# Rebuilding a helical binder's contacts with a SWIM-type domain

The target is a SWIM-type domain-containing protein from Aeropyrum.

Target sequence: MRDACLEYLALEPDEVLGHSGRFVRLEPGGGQGVWVYLGESRDYILVEGLYCSCPSMAGSLVKGGWGCKHLRGLKAAVSSGRFRRVSVEPGEVRQVVLEVYSTGLAVTVRRRLSAG

Starting binder sequence: NEEAEMEAALKELTDPKKIEKLKKKNPHLAEVVQAAVKRAKKDKKKKKKSKKQLKLLAILVSLMRMINAADDDDDEESEAAYATFLGVPQ

In silico complex, binder last:
């Protein structure tokens, strides 16, 4: 009881998000990997350590930062191995990116995760 | 040459026609582009260069090209921009 409370309170928000299972790597990843964050209502595109399509990204850059909670959560997910993988053809990665920008959801990714 | 790549990326990301088109198609991505450009110019003035910054600008060039071409008949341009986004070898 006591230790469980302290452990919960000791978790950093980024570490909690990184263990959520919401990060998906698109494969094959070629040079740099493209990732999808599966949100409650919106999905985001990420490139590890560099870019996230979430609303906080622009503000973070202006403030001299390098990202949002999703980028920090992704770093934690990669370090712990707590992420999923989805196989795609190269043209399908473009499709997923455009889906996210046009609809807010990574439809192709979500379908493949459901089928499996 | 990293300096030449940086200048080319900044030139493209500040092109008025391209940025105005991007604002119409995806105002959020346009906001990120403008923030990244502003920061890159500020860091250049302070003589702070980083590979991370160049990589971000390259990603944003690729995303802008991809989005601006998405509804056009020019799938070749969109595919080329996408290939750059993946970091396809050489």

Every structure here is a computed model, and every outcome is a prediction judged at the modelled interface, not a measurement.

## Helix 5 and the middle of helix 4

Round 1 makes three substitutions in the binder: L63F on helix 4, and Y82D and L86F on helix 5. The modelled interface comes out level with the starting design, which stays the template. L63 touches only the target's Y51, whereas F63 also reaches I45, V97 and Y101. Y82 packs against the target's P90, V93 and R94 and hydrogen-bonds to the backbone of P90; D82 keeps only R94. F86 settles on V34 and V93, where L86 made only loose contact. The larger apolar contacts may offset what is lost at position 82, but the three changes cannot be separated.

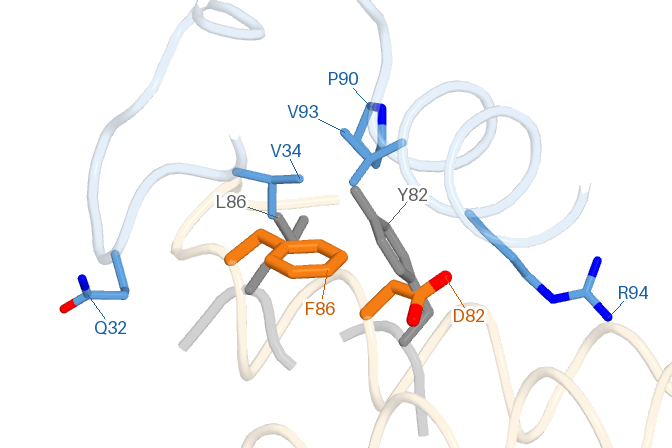
Close-up of Y82D and L86F, with the old side chains in gray, the new ones in orange and the target's Q32, V34, P90, V93 and R94 in blue. Throughout, dashed lines are the polar contacts of just the one model drawn; the description keeps to bonds found in a majority of the models.

Round 2 tries F85Y alone, on helix 5 of the binder. No real change is predicted, and the template stands. F85 packs on the target's V34 and V47 while its backbone hydrogen-bonds to Q32. In the variant those contacts go, and Y85 packs on Q32 instead. The added hydroxyl makes the ring more polar, which probably suits Q32 better than two valines. Why the exchange costs nothing overall is not clear from the contacts.

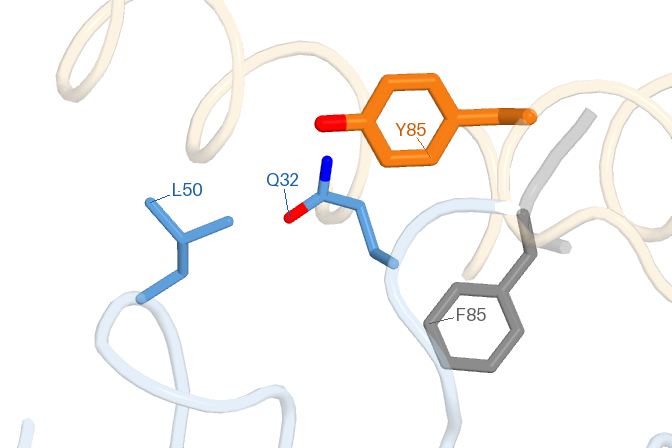
Close-up of F85Y, with the old binder laid onto the new pose and the target's Q32 and L50 drawn.

Round 3 combines R39T on helix 3, L63Y on helix 4 and L86I on helix 5. Again the prediction is a draw, so the starting design remains the template. R39 lies over the target's G64 and W66 and hydrogen-bonds to the backbone of L61, G64 and G65; the shorter T39 keeps only the bond to L61. Y63 spreads over I45, Y51, V97 and Y101, much as phenylalanine does there, while I86 has no lasting contact. The wider aromatic surface at 63 may compensate for the loss at 39, though no variant tests either alone.

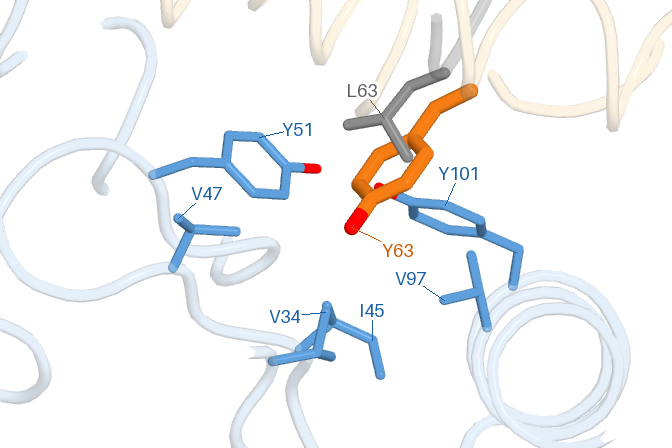
Close-up of L63Y, with the target's V34, I45, V47, Y51, V97 and Y101 drawn.

## Helix 3 over A58, helix 5 beside R94

Round 4 pairs V32T on helix 3 with Y82T on helix 5. The modelled interface improves, and both threonines enter the template. V32 packs on the target's M57 and A58, but T32 makes only slight contact there. T82 gives up P90 and V93 and keeps R94. Nearby, the binder's L86 gains V93 and a backbone-to-backbone hydrogen bond with G31, while R39 and K52 each lose a hydrogen bond to the target's backbone. The contact changes point both ways and do not account for the gain, nor do they show which threonine matters.

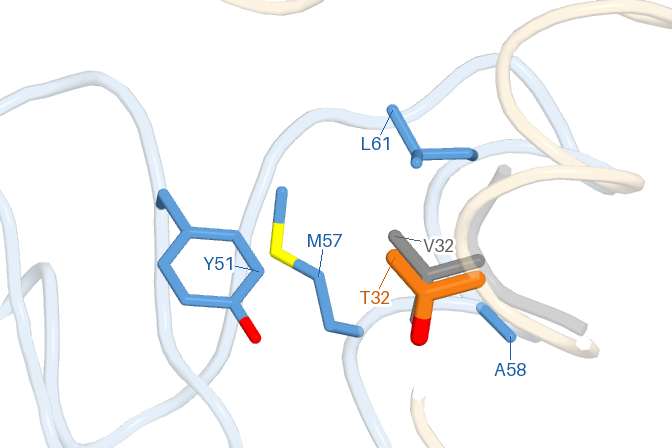
Close-up of V32T, with the target's Y51, M57, A58 and L61 drawn.

Round 5 brings A36M on helix 3 together with T82R and L86F on helix 5. It is expected neither to help nor to hurt, and the template is kept. M36 packs on the target's L61 and W66, which A36 is too small to cover properly. R82, however, brings a positive charge close to the target's R94, where T82 had packed without charge. F86 holds on to the backbone bond with G31 and to V93, trading P90 for R94. Repulsion between the two arginines may cancel the benefit of the methionine, but that remains a guess.

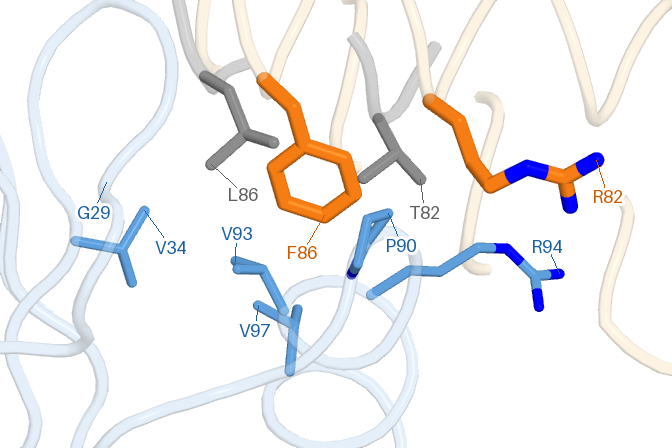
Close-up of T82R and L86F, with the target's G29, V34, P90, V93, R94 and V97 drawn.

## The L50 and W66 surface

Round 6 substitutes A36E on helix 3 with K52E and K55W on helix 4. The modelled interface deteriorates severely, and the template is unchanged. In the template, K52 packs on the target's L50 and W66, K55 packs on L50, and A36 sits lightly near L61. The variant's placement is too uncertain for its new contacts to be read. Two added negative charges beside a largely apolar surface are a plausible cause, but the tryptophan could equally be involved.

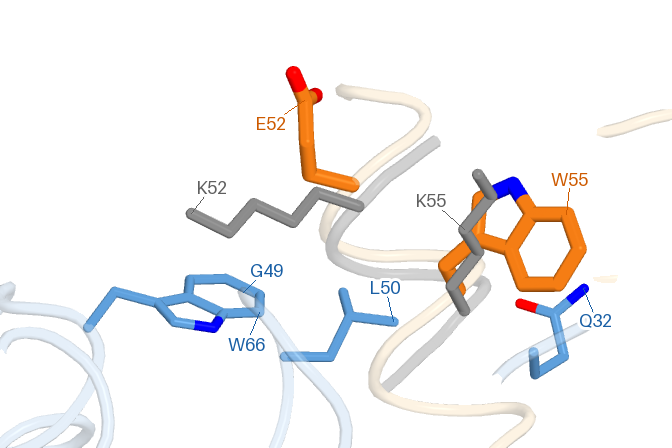
Close-up of K52E and K55W, with the variant laid onto the earlier design's pose and the target's Q32, G49, L50 and W66 drawn.

## Around R94, L98 and Y101

Round 7 is a single substitution, S78G, on helix 5. It is expected to help, and glycine joins the template. S78 packs on the target's R94 and hydrogen-bonds to it; G78, with no side chain, hardly meets it. Elsewhere the binder's L86 picks up P28 but loses its backbone bond with G31. The improvement belongs to this substitution alone, yet the visible contacts do not explain it. They show only that the serine's bond to R94 is dispensable in the model.

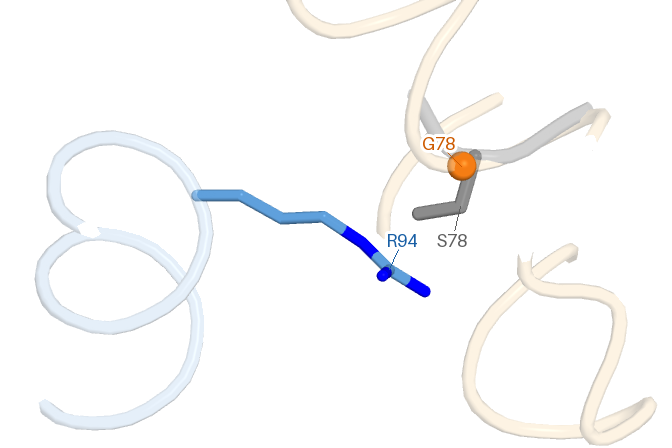
Close-up of S78G, with the target's R94 drawn.

Round 8 joins I67L on helix 4 to D75E on helix 5. The prediction barely moves, and the template holds. I67 packs on the target's Y101; L67 does too, and adds L98. D75 forms a salt bridge with R94, but E75 has the same charge on a longer side chain and in this model does not form it. The binder's N26 and H28 also lose their packing on Y101 and P55. The added leucine contact may balance these losses.

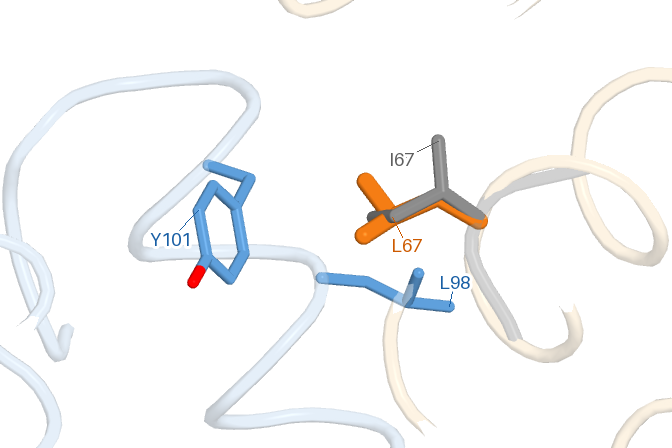
Close-up of I67L, with the target's L98 and Y101 drawn.

Round 9 shortens two side chains, with E31D on helix 3 and A70G on helix 4. The modelled interface gets worse, and the template stays. E31 rests on the target's A58, which D31 scarcely meets. A70 packs on L98; G70 loses that contact, though its backbone now hydrogen-bonds to R94. Lost side-chain surface at both sites is a reasonable explanation, but the pair does not reveal which loss counts more.

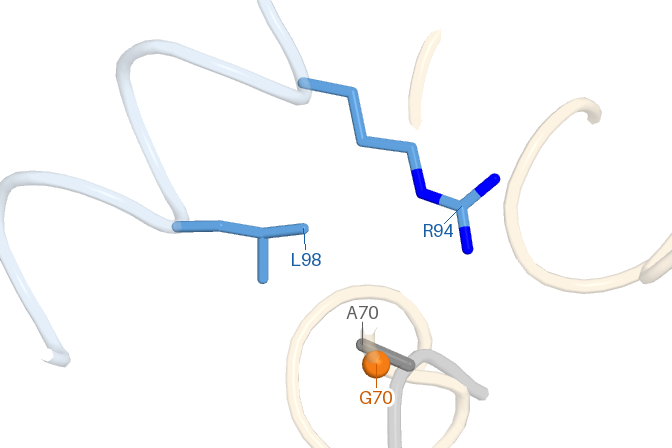
Close-up of A70G, with the target's R94 and L98 drawn.

## The N26 loop, the start of helix 3 and the end of helix 5

Round 10 substitutes N26H in the loop before helix 3, H28N at the start of that helix, and L86F on helix 5. It is expected to hurt, so the template is retained. H26 still packs on the target's Y101, but N28 loses most of H28's packing on P55. F86 gives up P28, P90 and a backbone bond with Q32, taking V34 and V97 while keeping V93. The binder's R39, K52 and E79 gain polar contacts, so the tally is mixed and does not single out a culprit.

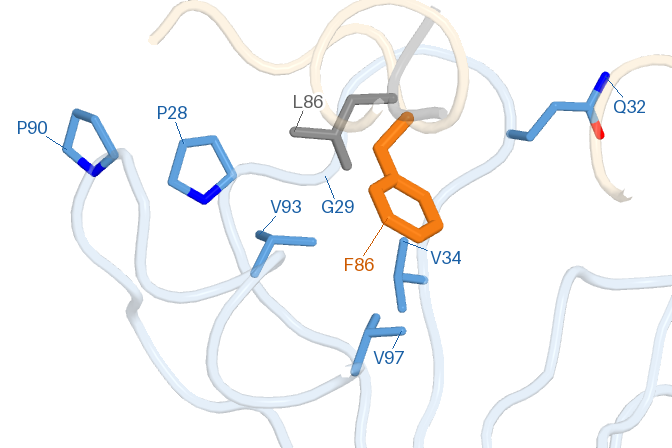
Close-up of L86F, with the target's P28, G29, Q32, V34, P90, V93 and V97 drawn.

Round 11 sets H28N again, this time with I59V on helix 4 and P89L on helix 5. The modelled interface improves, and all three substitutions are carried forward. N28 now hydrogen-bonds to the backbone of the target's S53, in place of H28's packing on P55. V59, a smaller side chain, loses V47 and touches L50 and Y51 only lightly. P89 has no steady contact, whereas L89 packs on V47 and pairs backbone to backbone with Q32. R39 and K52 also regain hydrogen bonds to the backbones of G64 and G49. An apolar leucine beside a valine is a sensible match, though credit must be shared among the three.

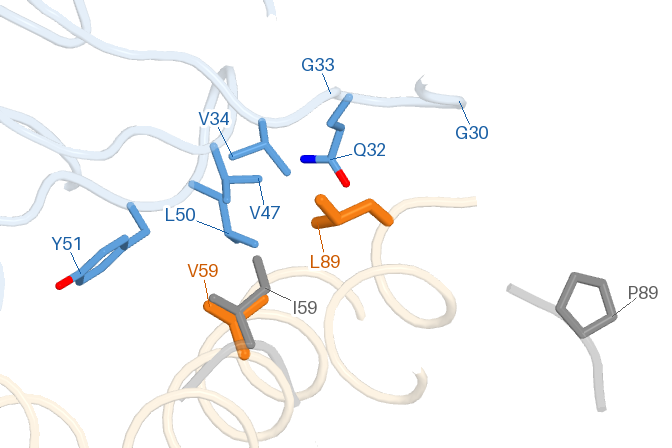
Close-up of I59V and P89L, with the target's G30, Q32, G33, V34, V47, L50 and Y51 drawn.

Round 12 tests K52G on helix 4 and L89Q on helix 5. The modelled interface worsens, and the template is kept. K52 hydrogen-bonds to the backbone of the target's G49 and lies along L50 and W66; G52 has no side chain with which to do either. Q89 still packs on V47 but loses the backbone pairing with Q32. The missing lysine is a likely contributor, without being proven the sole one.

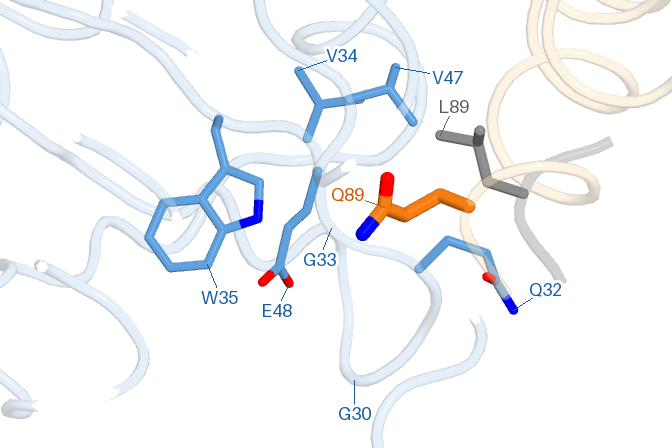
Close-up of L89Q, with the target's G30, Q32, G33, V34, W35, V47 and E48 drawn.

## The loops beside Y101 and R94

Round 13 introduces N26D and D74E, both in loops of the binder. It is expected to hurt, and the template does not change. N26 packs on the target's Y101 and hydrogen-bonds to its backbone; D26 keeps the packing but not the bond. Position 74 lies near R94 without firm contact, before and after. N28 also loses its bond to S53. Swapping a neutral amide for a negative charge at 26 may be the problem, though D74E came with it.

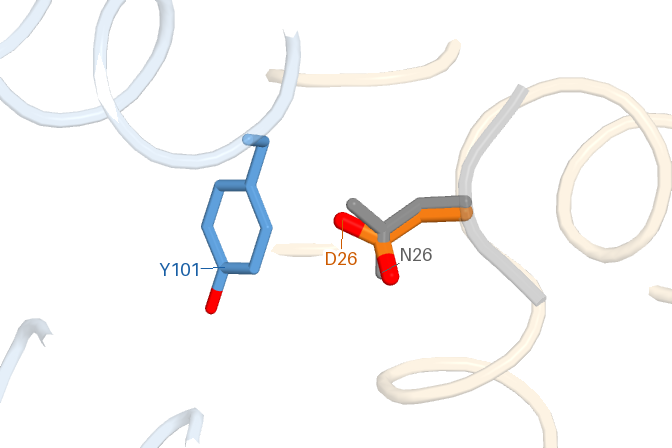
Close-up of N26D, with the target's Y101 drawn.

Round 14 combines E7K on helix 1, E31K on helix 3 and D75E on helix 5. The predicted result is level, and the template remains. Position 7 is clear of the target in both versions. K31 mostly loses E31's packing on the target's A58, and E75 loses the salt bridge to R94. Nothing in the contacts shows why these losses carry no net penalty.

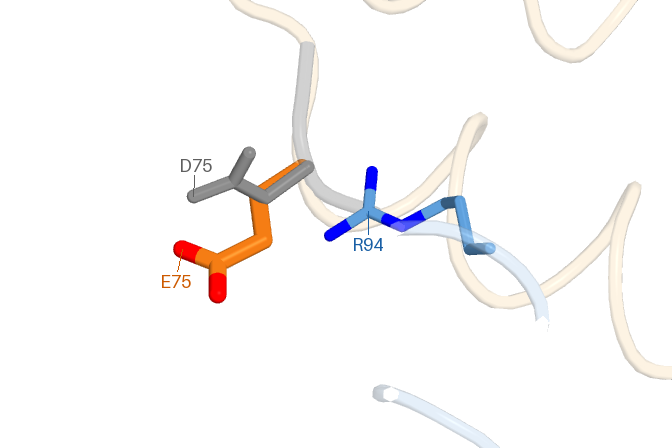
Close-up of D75E, with the target's R94 drawn.

Round 15 places I67V and A70N on helix 4. Little difference is predicted, and the template stands. V67 still packs on the target's Y101, and N70 still packs on L98. The hydrogen bond from N26 to the backbone of Y101 disappears, while R39 gains one to the backbone of L61. The preserved packing fits the unchanged result.

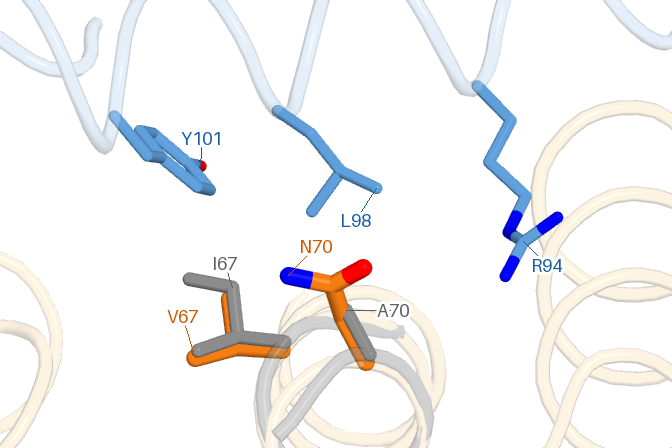
Close-up of I67V and A70N, with the target's R94, L98 and Y101 drawn.

Round 16 isolates D75E on helix 5. The modelled interface is no better and no worse, and the template is retained. Here E75 keeps the salt bridge to the target's R94 that D75 makes. Since both side chains carry the same negative charge, an even result is unsurprising.

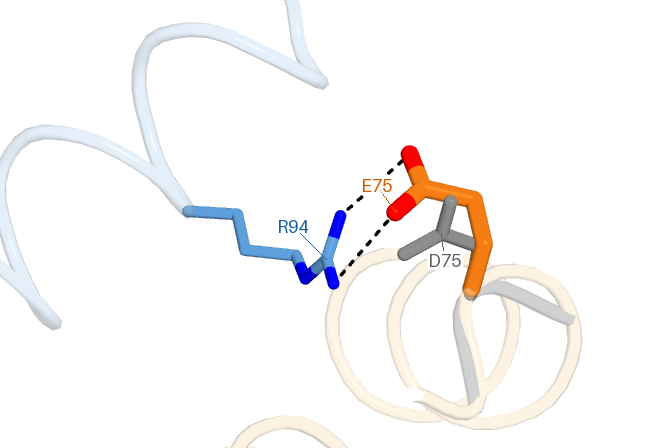
Close-up of D75E, with the target's R94 drawn.

The best design overall is therefore the one from round 11, carrying H28N, V32T, I59V, S78G, Y82T and P89L. Its modelled interface is predicted to be far better than the starting one.

Final binder sequence: NEEAEMEAALKELTDPKKIEKLKKKNPNLAETVQAAVKRAKKDKKKKKKSKKQLKLLAVLVSLMRMINAADDDDDEEGEAATATFLGVLQ

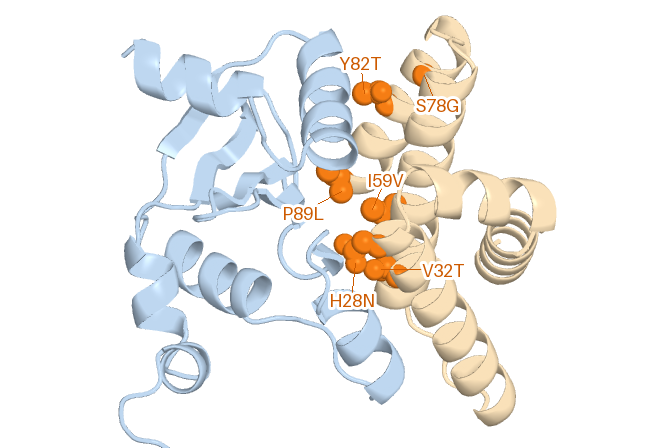
The whole final complex, with the target in pale blue, the binder in pale orange and the side chains that differ from the start as orange spheres.

## What this target wants from a binder

The predictions favor an apolar helix 4 over the target's Y51, L61, V97, L98 and Y101, supplied in the final model by the binder's L56, L60, L63, M66 and I67. Position 67 accepts isoleucine, leucine or valine with little predicted difference, and aromatic residues at 63 add contacts without a demonstrated gain. Small A35 fits against A58 and L61.

Around that core, the target's loops offer backbone to polar side chains. K52 at G49 and R39 at G64 and G65 serve this role, as do N26 at Y101 and N28 at S53. Both combinations that replaced K52 are predicted to be worse, so keeping it is prudent. N28 appears in one better and one worse combination, so its value depends on its surroundings or partners. Both changes tried at N26 also came in worse combinations.

Near R94, a negative charge at 75 is favored by the contacts, with aspartate and glutamate ranking alike. Glycine at 78 is the clearest single gain, though an unexplained one. Threonine at 82 came with an improvement, while arginine there places like charges together and is best avoided. Along V34 and V47, F85 and L89 provide apolar cover, although tyrosine at 85 ranks the same. Phenylalanine at 86 never accompanied an improvement.

The main cautions are acidic residues facing L50, L61 and W66, and trimming A70 or E31 without replacing the lost contact. Both warnings rest on combined substitutions, and so remain provisional.